# A nanobody against the chaperone FimC

The target is the chaperone protein FimC from Providencia: MKKLTQLIFTIPLLAANFAAHSAGLHLEQTRLIINNANPDTTFTVVNDDSFPYLIQATVTNTIEGEKSSQVEVNPPLFGLDANSKFSPQVLLKEKNKLPSDTESLFFLSTRAIPAHKRSNDRSKNNKQIITMNIIIKVIYRPSHLAVPNNQIFQKVTLSKKDAQWQFDNPTPYYVTLVKIKLNQHDYGNSLILPPLSRMPLSEAPRNITHASWQVVNDYGGLSKVLTYPVSAGNNQ

The starting binder is a 113-residue nanobody: DVQLVESGGGLVQPGGSLRLSCAASESFFRNNLAAWYRQGPGEQRELVAVILKSGAEFYADSVKGRFTISRDNAKNMVYLLMSNLRPEDTAVYYCNRDDREPWGQGTQVTVSS

This is the structural model for those sequences.
Amino acid sequence: MKKLTQLIFTIPLLAANFAAHSAGLHLEQTRLIINNANPDTTFTVVNDDSFPYLIQATVTNTIEGEKSSQVEVNPPLFGLDANSKFSPQVLLKEKNKLPSDTESLFFLSTRAIPAHKRSNDRSKNNKQIITMNIIIKVIYRPSHLAVPNNQIFQKVTLSKKDAQWQFDNPTPYYVTLVKIKLNQHDYGNSLILPPLSRMPLSEAPRNITHASWQVVNDYGGLSKVLTYPVSAGNNQ
Amino acid sequence: DVQLVESGGGLVQPGGSLRLSCAASESFFRNNLAAWYRQGPGEQRELVAVILKSGAEFYADSVKGRFTISRDNAKNMVYLLMSNLRPEDTAVYYCNRDDREPWGQGTQVTVSS
């Protein structure tokens, strides 16, 4: 029986994309939004190290899945000199297979491989060189969907059905939940709620009397704190 | 029109060596990286080696220590020296610049006893 086949576990890496710079390499963006009006965009890879990297960039349908046929990176392979930056394009190839009424989610994987020299480097840091893989979301948003705001995020609810706690996302947007607390205890994982979906909450307490979370917006910022039960006094 | 011509493939016994060459029309590799890819039967094309314009070299883990990429910018040529060849190195080998069109016809390398 499939327990958790969704892309929602192990998201600490995606939520931590803001924090980690292994060896001085990072992206300037934490997610990308594309649509028919802006079918291509750029992201920027920054190398603050004193040695070059080889960068392989790929858009995939899932975090660990196959290369996308709808969204690509151009160029997918480039060298990045010490103390430099470069901005490849992410572009929509084939739009006629994407839903017209809901968002579609892709992942940009940027794999950074530090230089390998033939001459021995006497620095101990070369023995610690780590290949990085930085993953950010790429969201296709149909042009008629507005930028989501707190009023949209508030439509996500937590409820118990058939002895199982679940989040319900009635919106046409992918909604990323972070800082999830159940009965004042950290849940420990972020969740990506697909459009028009219900997501069972794994490893939840049998009874939840209070919960809170925040939503990640288009720019990587956080919404106001949302709660279960929903705050009283808002009748409109 | 840019053309890429790979050569130097053939049949070789395990442990043997081959040197692949890539000739490009015009100044295709000037001021750019150069790369070798390979594709086995029914498999996706995979990156084997890269050399940057700076001379920095990168290798797939499966070929580290056995393969050496090099280039001659004056001749607009890229080379792959393959030593200690194994049956799993059997593939069509392609040169390229940045994993985009154009592609050449490739050169077949077969490692078999």
């Amino acid at each position: 029986m499939k327990k958790l086949t969704q892309l929602i576990f192990t998201i600490p890496l995606l939520a931590a994309n803001f924090a980690a710079h292994s060896a001085g390499l990072h992206l300037e963006q934490t997610r990308l939004i594309i649509n028919n009006a802006n079918p291509d965009t750029t992201f920027t890879v920054v190398n603050d190290d004193s040695f070059p990297y080889l960068i392989q960039a790929t858009v995939t349908n899932t975090i660990e899945g196959e290369k996308s046929s709808q969204v690509e990176v151009n160029p997918p392979l480039f060298g990045l000199d010490a103390n430099s930056k470069f901005s490849p394009q992410v572009l929509l190839k084939e739009k006629n297979k994407l839903p017209s009424d809901t968002e579609s989610l892709f992942f940009l994987s940027t794999r950074a491989i530090p230089a390998h020299k033939r001459s021995n480097d006497r620095s101990k840091n070369n023995k610690q060189i780590i290949t990085m893989n930085i993953i950010i979301k790429v969201i296709y948003r149909p042009s008629h969907l507005a930028v989501p705001n707190n009023q949209i995020f508030q439509k996500v609810t937590l409820s118990k059905k058939d002895a199982q706690w679940q989040f319900d996302n009635p919106t046409p947007y992918y909604v990323t939940l972070v800082k999830i607390k159940l009965n004042q205890h950290d849940y420990g994982n972020s969740l990506i709620l697909p459009p028009l979906s219900r997501m069972p909450l794994s490893e939840a307490p049998r009874n939840i009397t209070h919960a809170s979370w925040q939503v990640v917006n288009d720019y990587g910022g956080l919404s106001k704190v949302l709660t279960y039960p929903v705050s009283a006094g808002n009748n409109q | 029109d840019v053309q890429l011509v790979e050569s130097g493939g053939g049949l070789v016994q395990p442990g043997g060596s081959l040197r692949l060459s890539c000739a490009a029309s015009e100044s295709f590799f000037r001021n750019n990286l150069a790369a070798w890819y390979r594709q086995g039967p029914g498999e996706q094309r995979e990156l084997v080696a890269v050399i940057l314009k700076s001379g920095a070299e990168f290798y797939a883990d499966s070929v580290k220590g056995r393969f050496t990429i090099s280039r001659d910018n004056a001749k607009n040529m890229v080379y792959l020296l393959m030593s200690n060849l194994r049956p799993e190195d059997t593939a069509v080998y392609y040169c390229n610049r940045d994993d985009r069109e154009p592609w050449g016809q490739g050169t077949q390398v077969t490692v078999s006893s």

The site is built from FimC strands and adjoining loops. One part runs from Glu72 to Asp81 and includes the nonpolar stretch Pro75, Pro76, Leu77, Phe78 and Gly79. The other brings Pro52, Tyr53 and Leu54 together with the segment from Ile113 to Arg118.

At the outset, the binder's CDR2 places Val50 on target Leu54, Leu52 on target Gly79, and Phe58 across target Tyr53, Leu54, Ile113, Pro114 and Ala115. Leu33 of CDR1 and framework Leu47 meet target Leu77. In CDR3, Asp98, Asp99 and Arg100 cover target Pro75 and Pro76, and the arginine also hydrogen-bonds to target Asn74.

Numbering is sequential along each chain and follows no antibody scheme. All structures here are computed models, and every effect on binding is predicted from them rather than measured. Each mutant is made from, and compared with, the best design so far, called the reference.

## The CDR2 and CDR3 contacts

Combining p.Leu52His, p.Phe58Trp, p.Asp99Val and p.Arg100Met leaves the binder's predicted hold on FimC far looser than at the start. All the original side chains touch the target, but the mutant cannot be placed reliably, so there are no new contacts to compare and no single mutation to blame.

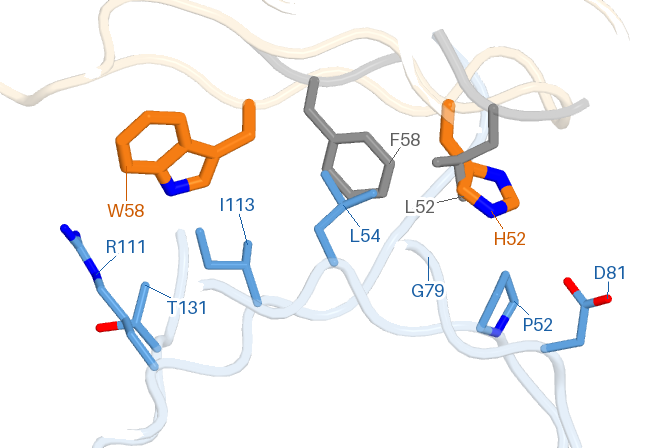
Binder p.Phe58Trp and p.Leu52His near target Leu54, Gly79 and Ile113, with old side chains in gray, new ones in orange and target residues in blue. Here and below, any dashes link polar atoms that lie close in one sampled model; the description keeps to bonds found in a majority of the models.

The short version for p.Leu52Met, p.Phe58Ile, p.Asp98Trp and p.Asp99Ile: much worse binding is expected. Again no trustworthy binding mode emerges. Trading the aspartates on target Pro75 and Pro76 for greasy side chains looks chemically reasonable, but added hydrophobicity is apparently not enough in this combination.

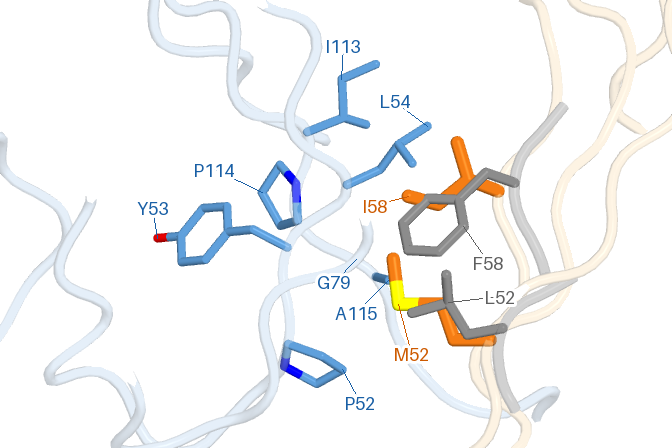
Binder p.Phe58Ile and p.Leu52Met with target Tyr53, Leu54, Gly79 and Ile113.

Putting p.Leu52Phe, p.Phe58Tyr, p.Asp98Asn and p.Arg100Leu into the nanobody gives a better predicted binder, which becomes the reference. Where Leu52 reaches only target Gly79, Phe52 also lies against Pro52, Tyr53, Leu54 and Ala115. A broad ring plausibly suits the surface left open by a glycine. Binder Tyr58 covers less than its predecessor, keeping target Leu54 and Ile113.

In CDR3, Asn98 adds a hydrogen bond to the backbone of target Leu77, while Leu100 keeps the prolines and gives up target Asn74. Binder Leu33 loses target Leu77, but binder Ala56 meets target His116, and the backbones of binder Glu57 and Ile69 bond to target His116 and Arg118, respectively. The credit belongs to the four mutations together.

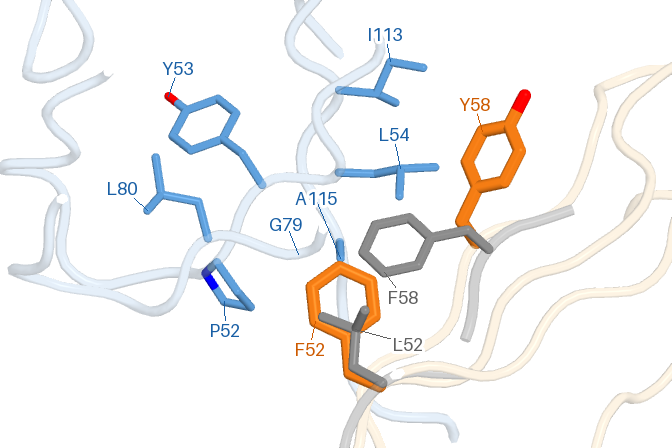
Binder p.Leu52Phe and p.Phe58Tyr with target Pro52, Tyr53, Leu54, Gly79 and Ile113.

With p.Gly55Gln and p.Asp99Leu, the modelled binder appears to grip far less tightly. Locally little changes: binder residue 55 still grazes target Lys117, and residue 99 still rests on target Pro76. Binder Asn98 does lose its bond to target Leu77, and replacing a glycine may strain CDR2, but the contacts hardly explain so large a drop.

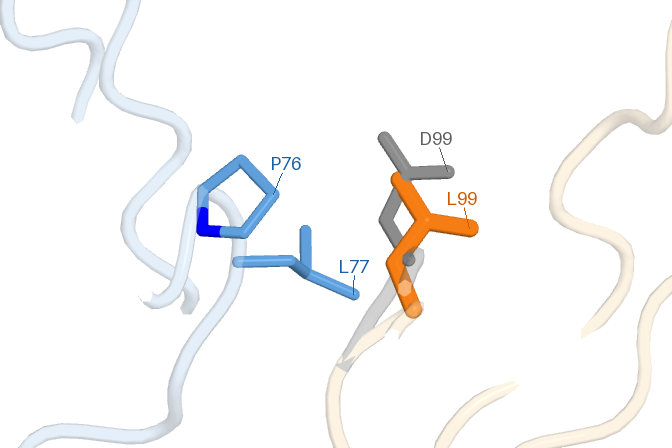
Binder p.Asp99Leu beside target Pro76 and Leu77.

## The CDR1 loop

Against FimC, the p.Phe28Ile and p.Phe29Leu mutant is predicted to be a better binder than the reference, and both mutations are carried forward. Neither position makes a lasting target contact before or after, so the effect is presumably indirect, perhaps through the way CDR1 settles. Binder Asn32 gains a hydrogen bond to the backbone of target Gly79, binder Ser54 gains one to target Asp81, and binder Leu33 recovers target Leu77. The contact between binder Ala56 and target His116 goes.

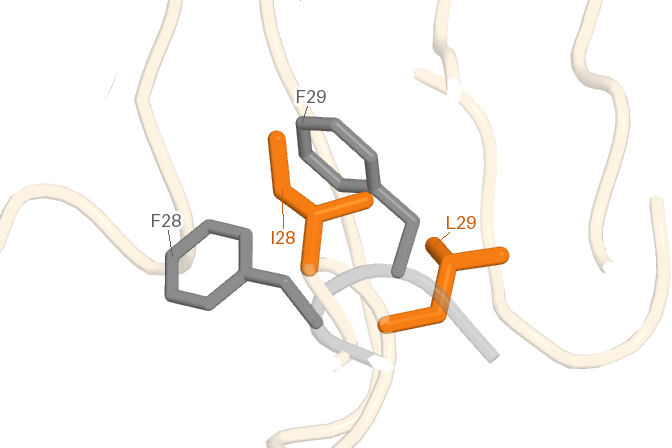
Binder p.Phe28Ile and p.Phe29Leu, with no target residue near enough to be drawn.

## Around target Gly79 and the proline pair

Together, p.Phe52Leu and p.Glu57Thr leave the computed hold far looser. Binder Thr57 keeps the bond to target His116, as a link between backbones should allow. Leu52, however, retreats to target Gly79 alone, and the hydrogen bonds from binder Asn32 and Ser54 disappear. The missing ring is the likelier cause, although this pair does not isolate it.

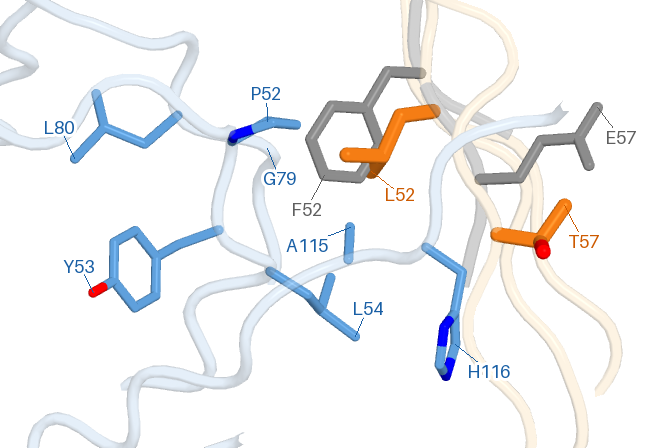
Binder p.Phe52Leu and p.Glu57Thr with target Tyr53, Gly79, Ala115 and His116.

For p.Phe52Leu and p.Glu57Thr joined by p.Asp99Tyr and p.Leu100Phe, the prediction in short is far worse binding than the reference. No dependable placement is found, so the new contacts are unknown. Aromatic side chains at the positions facing target Pro75 and Pro76 do not rescue the CDR2 pair.

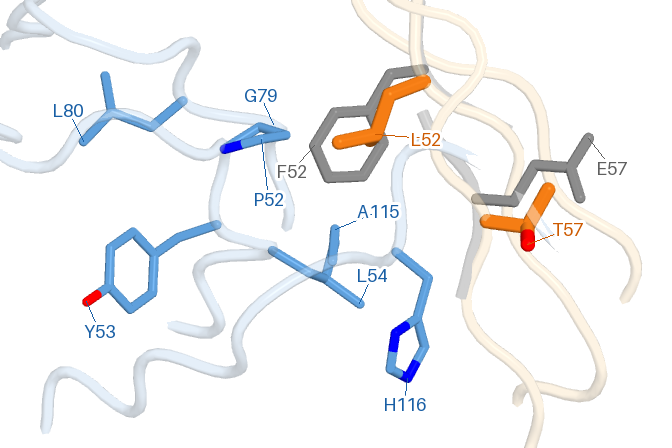
The binder's p.Phe52Leu and p.Glu57Thr mutations near target Pro52, Leu54, Gly79 and His116.

A binder carrying p.Val50Thr and p.Asp99Pro is expected to be on par with the reference, which stays. Thr50, similar in shape to valine, still meets target Leu54. Pro99 keeps target Pro76 but lets go of Leu77, which Asp99 touches in the reference. Its neighbours change partners: Asn98 bonds to target Asn74 instead of the Leu77 backbone, and Leu100 exchanges target Pro75 for Glu72 and Asn74. Gains and losses seem to balance.

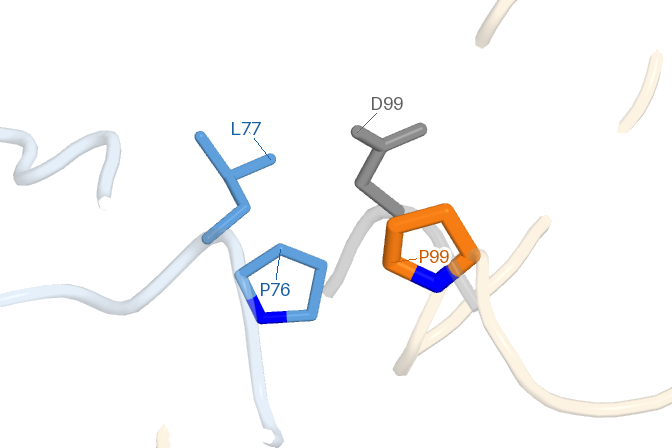
Binder p.Asp99Pro beside target Pro76 and Leu77.

With p.Phe52Met and p.Leu100His, the binder is predicted to hold less tightly. Flexible Met52 retains target Tyr53, Gly79 and Ala115 but misses Pro52 and Leu54, and binder Asn32 loses its hydrogen bond. The more polar His100 leaves the target prolines and only brushes Asn74. Nonpolar packing thins in both loops, and either loss could matter.

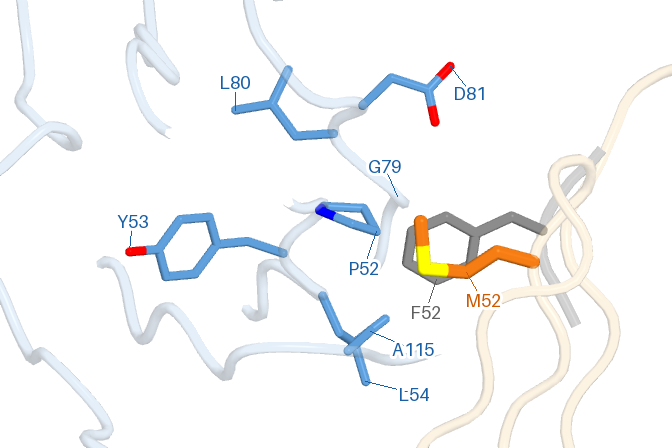
Binder p.Phe52Met with target Pro52, Tyr53, Leu54, Gly79 and Ala115.

As a partner for FimC, the p.Asn32His and p.Phe52Val mutant is computed to be worse than the reference. His32 keeps neither the asparagine's packing against target Phe78 nor its bond to Gly79, and the short Val52 scarcely reaches that glycine. Binder Tyr58 spreads onto target Tyr53, Pro114 and Ala115, apparently without making up the difference.

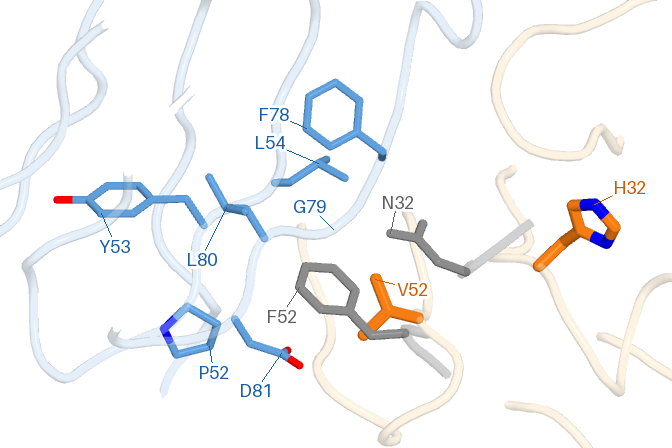
Binder p.Phe52Val and p.Asn32His with target Tyr53, Phe78, Gly79 and Asp81.

Introducing p.Tyr59Asp and p.Leu100Met leaves the predicted hold about as it is, and neither is kept. Binder residue 59 goes from no stable contact to a glancing one with target His116. Met100 stays on target Pro75 while losing Pro76, which suggests that another nonpolar chain of similar size can stand in for leucine.

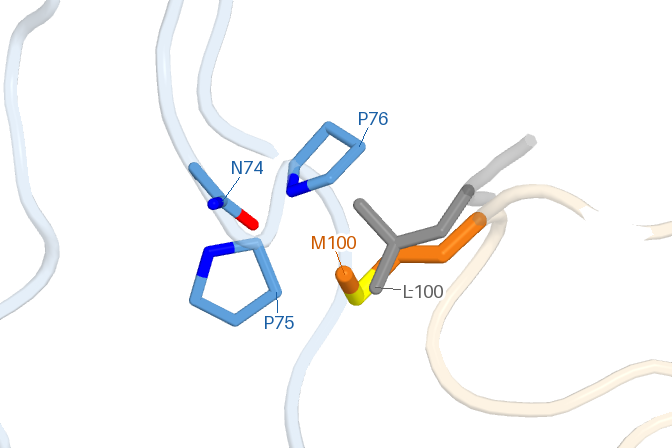
Binder p.Leu100Met beside target Asn74, Pro75 and Pro76.

The verdict on p.Phe52Met, p.Asn98Lys, p.Asp99Arg and p.Leu100Met: much weaker predicted binding. Met52 loses target Leu54 and Ala115, Lys98 lacks the bond to the target Leu77 backbone, and Arg99 only skims target Gln56, Pro76 and Leu77. Met100 lies on target Asn74 and Pro76. Long cationic side chains may fit this mostly nonpolar stretch poorly, but their effect cannot be separated from the loss of the ring.

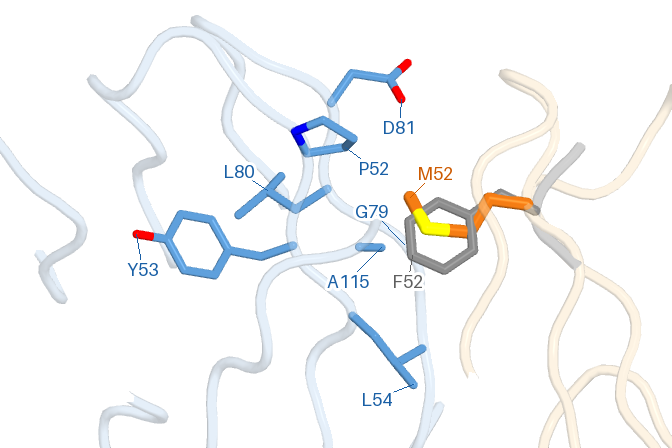
Binder p.Phe52Met near target Pro52, Tyr53, Leu54 and Gly79.

With p.Phe52Asn and p.Asp99Glu, the nanobody appears in the model to bind far less tightly. Small, polar Asn52 finds no steady partner, and Glu99 keeps only target Pro76. The whole binder shifts, bringing its Leu47 onto target Gln56 and breaking the hydrogen bonds from its Asn32 and Ser54. This fits the idea that Phe52 helps seat the nanobody.

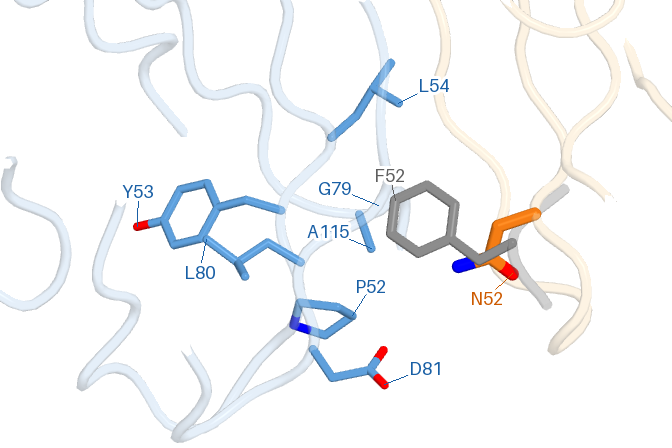
Binder p.Phe52Asn with target Tyr53, Leu54, Gly79 and Asp81.

Toward this target, the p.Phe52Met and p.Leu100Asp mutant is a poorer predicted binder than the reference. Here Met52 touches only target Gly79, and Asp100 comes away from the prolines, plausibly because a carboxylate prefers water to their nonpolar rings. Neighbouring Asn98 loses both target Pro75 and its bond to Leu77. New contacts from binder Ala56 to target Ala115 and His116 seem not to compensate.

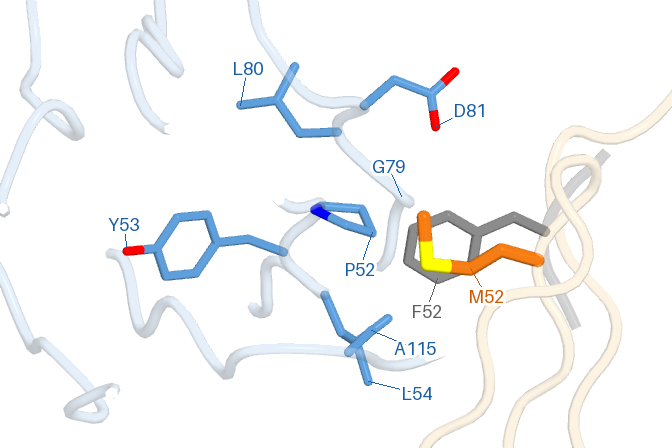
Binder p.Phe52Met alongside target Gly79, Leu80, Asp81 and Ala115.

## CDR3 and the target strand at Asn74

The set p.Tyr58Phe, p.Asp99Glu, p.Leu100Asn and p.Glu101Asp leaves the modelled grip far looser. Phe58 meets target Leu54 and Ile113 just as tyrosine does, and binder residue 101 stays out of contact, so suspicion falls on positions 99 and 100. Glu99 makes only slight contact with target Pro76 and Leu77, while Asn100 trades the prolines for a hydrogen bond to target Asn74. Binder Asn32 and Asn98 both lose their bonds to the target backbone.

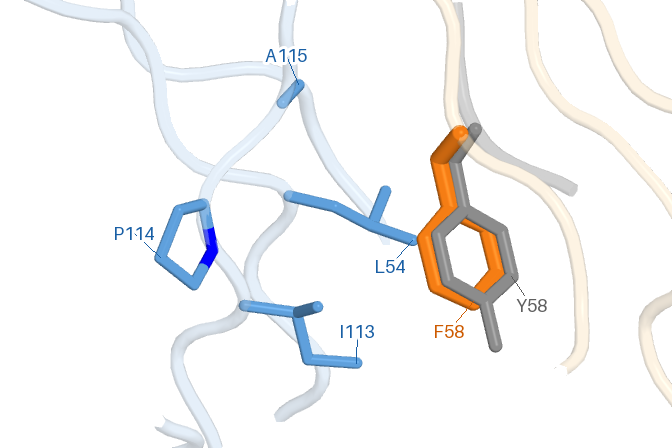
Binder p.Tyr58Phe with target Leu54, Ile113, Pro114 and Ala115.

The short version for p.Ala34Thr and p.Asp99Pro: better binding is predicted, and this mutant becomes the reference. CDR3 rearranges as in the earlier proline mutant, with Pro99 on target Pro76, Asn98 bonding to target Asn74 in place of Leu77, and Leu100 leaving target Pro75 for Glu72 and Asn74. Binder residue 34 has no lasting target contact as either alanine or threonine. The contacts therefore do not explain why this pair fares better than the earlier one. Thr34 may help from within the nanobody, or p.Val50Thr may have masked a benefit of proline.

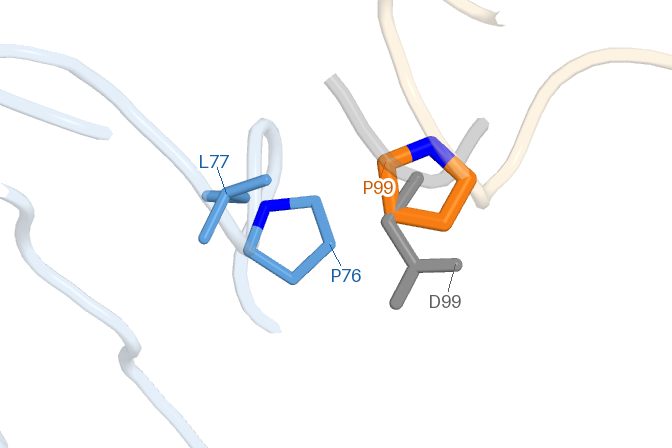
Binder p.Asp99Pro with target Pro76 and Leu77.

## The interface as a whole

That last mutant is the best design overall and is predicted to bind far better than the start. It carries p.Phe28Ile, p.Phe29Leu, p.Ala34Thr, p.Leu52Phe, p.Phe58Tyr, p.Asp98Asn, p.Asp99Pro and p.Arg100Leu.

Its sequence is: DVQLVESGGGLVQPGGSLRLSCAASESILRNNLTAWYRQGPGEQRELVAVIFKSGAEYYADSVKGRFTISRDNAKNMVYLLMSNLRPEDTAVYYCNRNPLEPWGQGTQVTVSS

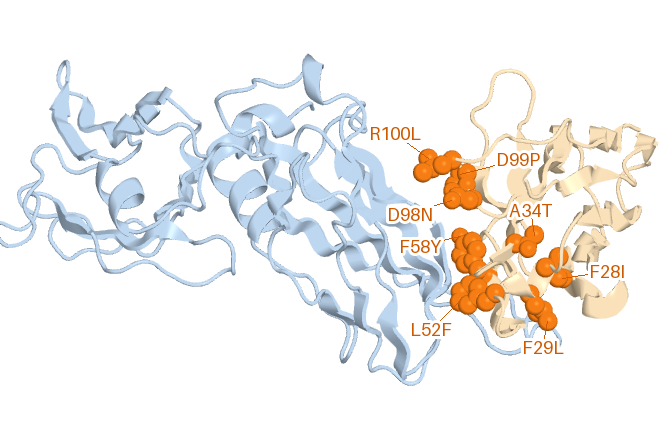
The whole final complex, with FimC in pale blue, the nanobody in pale orange and side chains that differ from the start as orange spheres.

The predictions favor a nonpolar core edged with hydrogen bonds. In CDR2, that means phenylalanine at 52, spanning target Pro52, Tyr53, Leu54, Gly79 and Ala115, with Val50 on target Leu54 and an aromatic ring at 58 on target Leu54 and Ile113. Binder Leu33 and Leu47 cover target Leu77. Around them, binder Asn32, Ser54 and the backbone of residue 57 bond to target Gly79, Asp81 and His116, respectively.

Along target Glu72 to Pro76, the favored CDR3 has a hydrogen-bonding asparagine at 98, a compact proline at 99, and a medium-sized nonpolar residue at 100, leucine or perhaps methionine. Ile28, Leu29 and Thr34 belong to the favored binder despite making no steady target contact.

The predictions argue against replacing Phe52 with a nonaromatic residue, putting a polar residue at 100, or putting a bulky or long charged one at 99. Every such mutation comes with others, so these warnings rest on recurring patterns rather than isolated effects.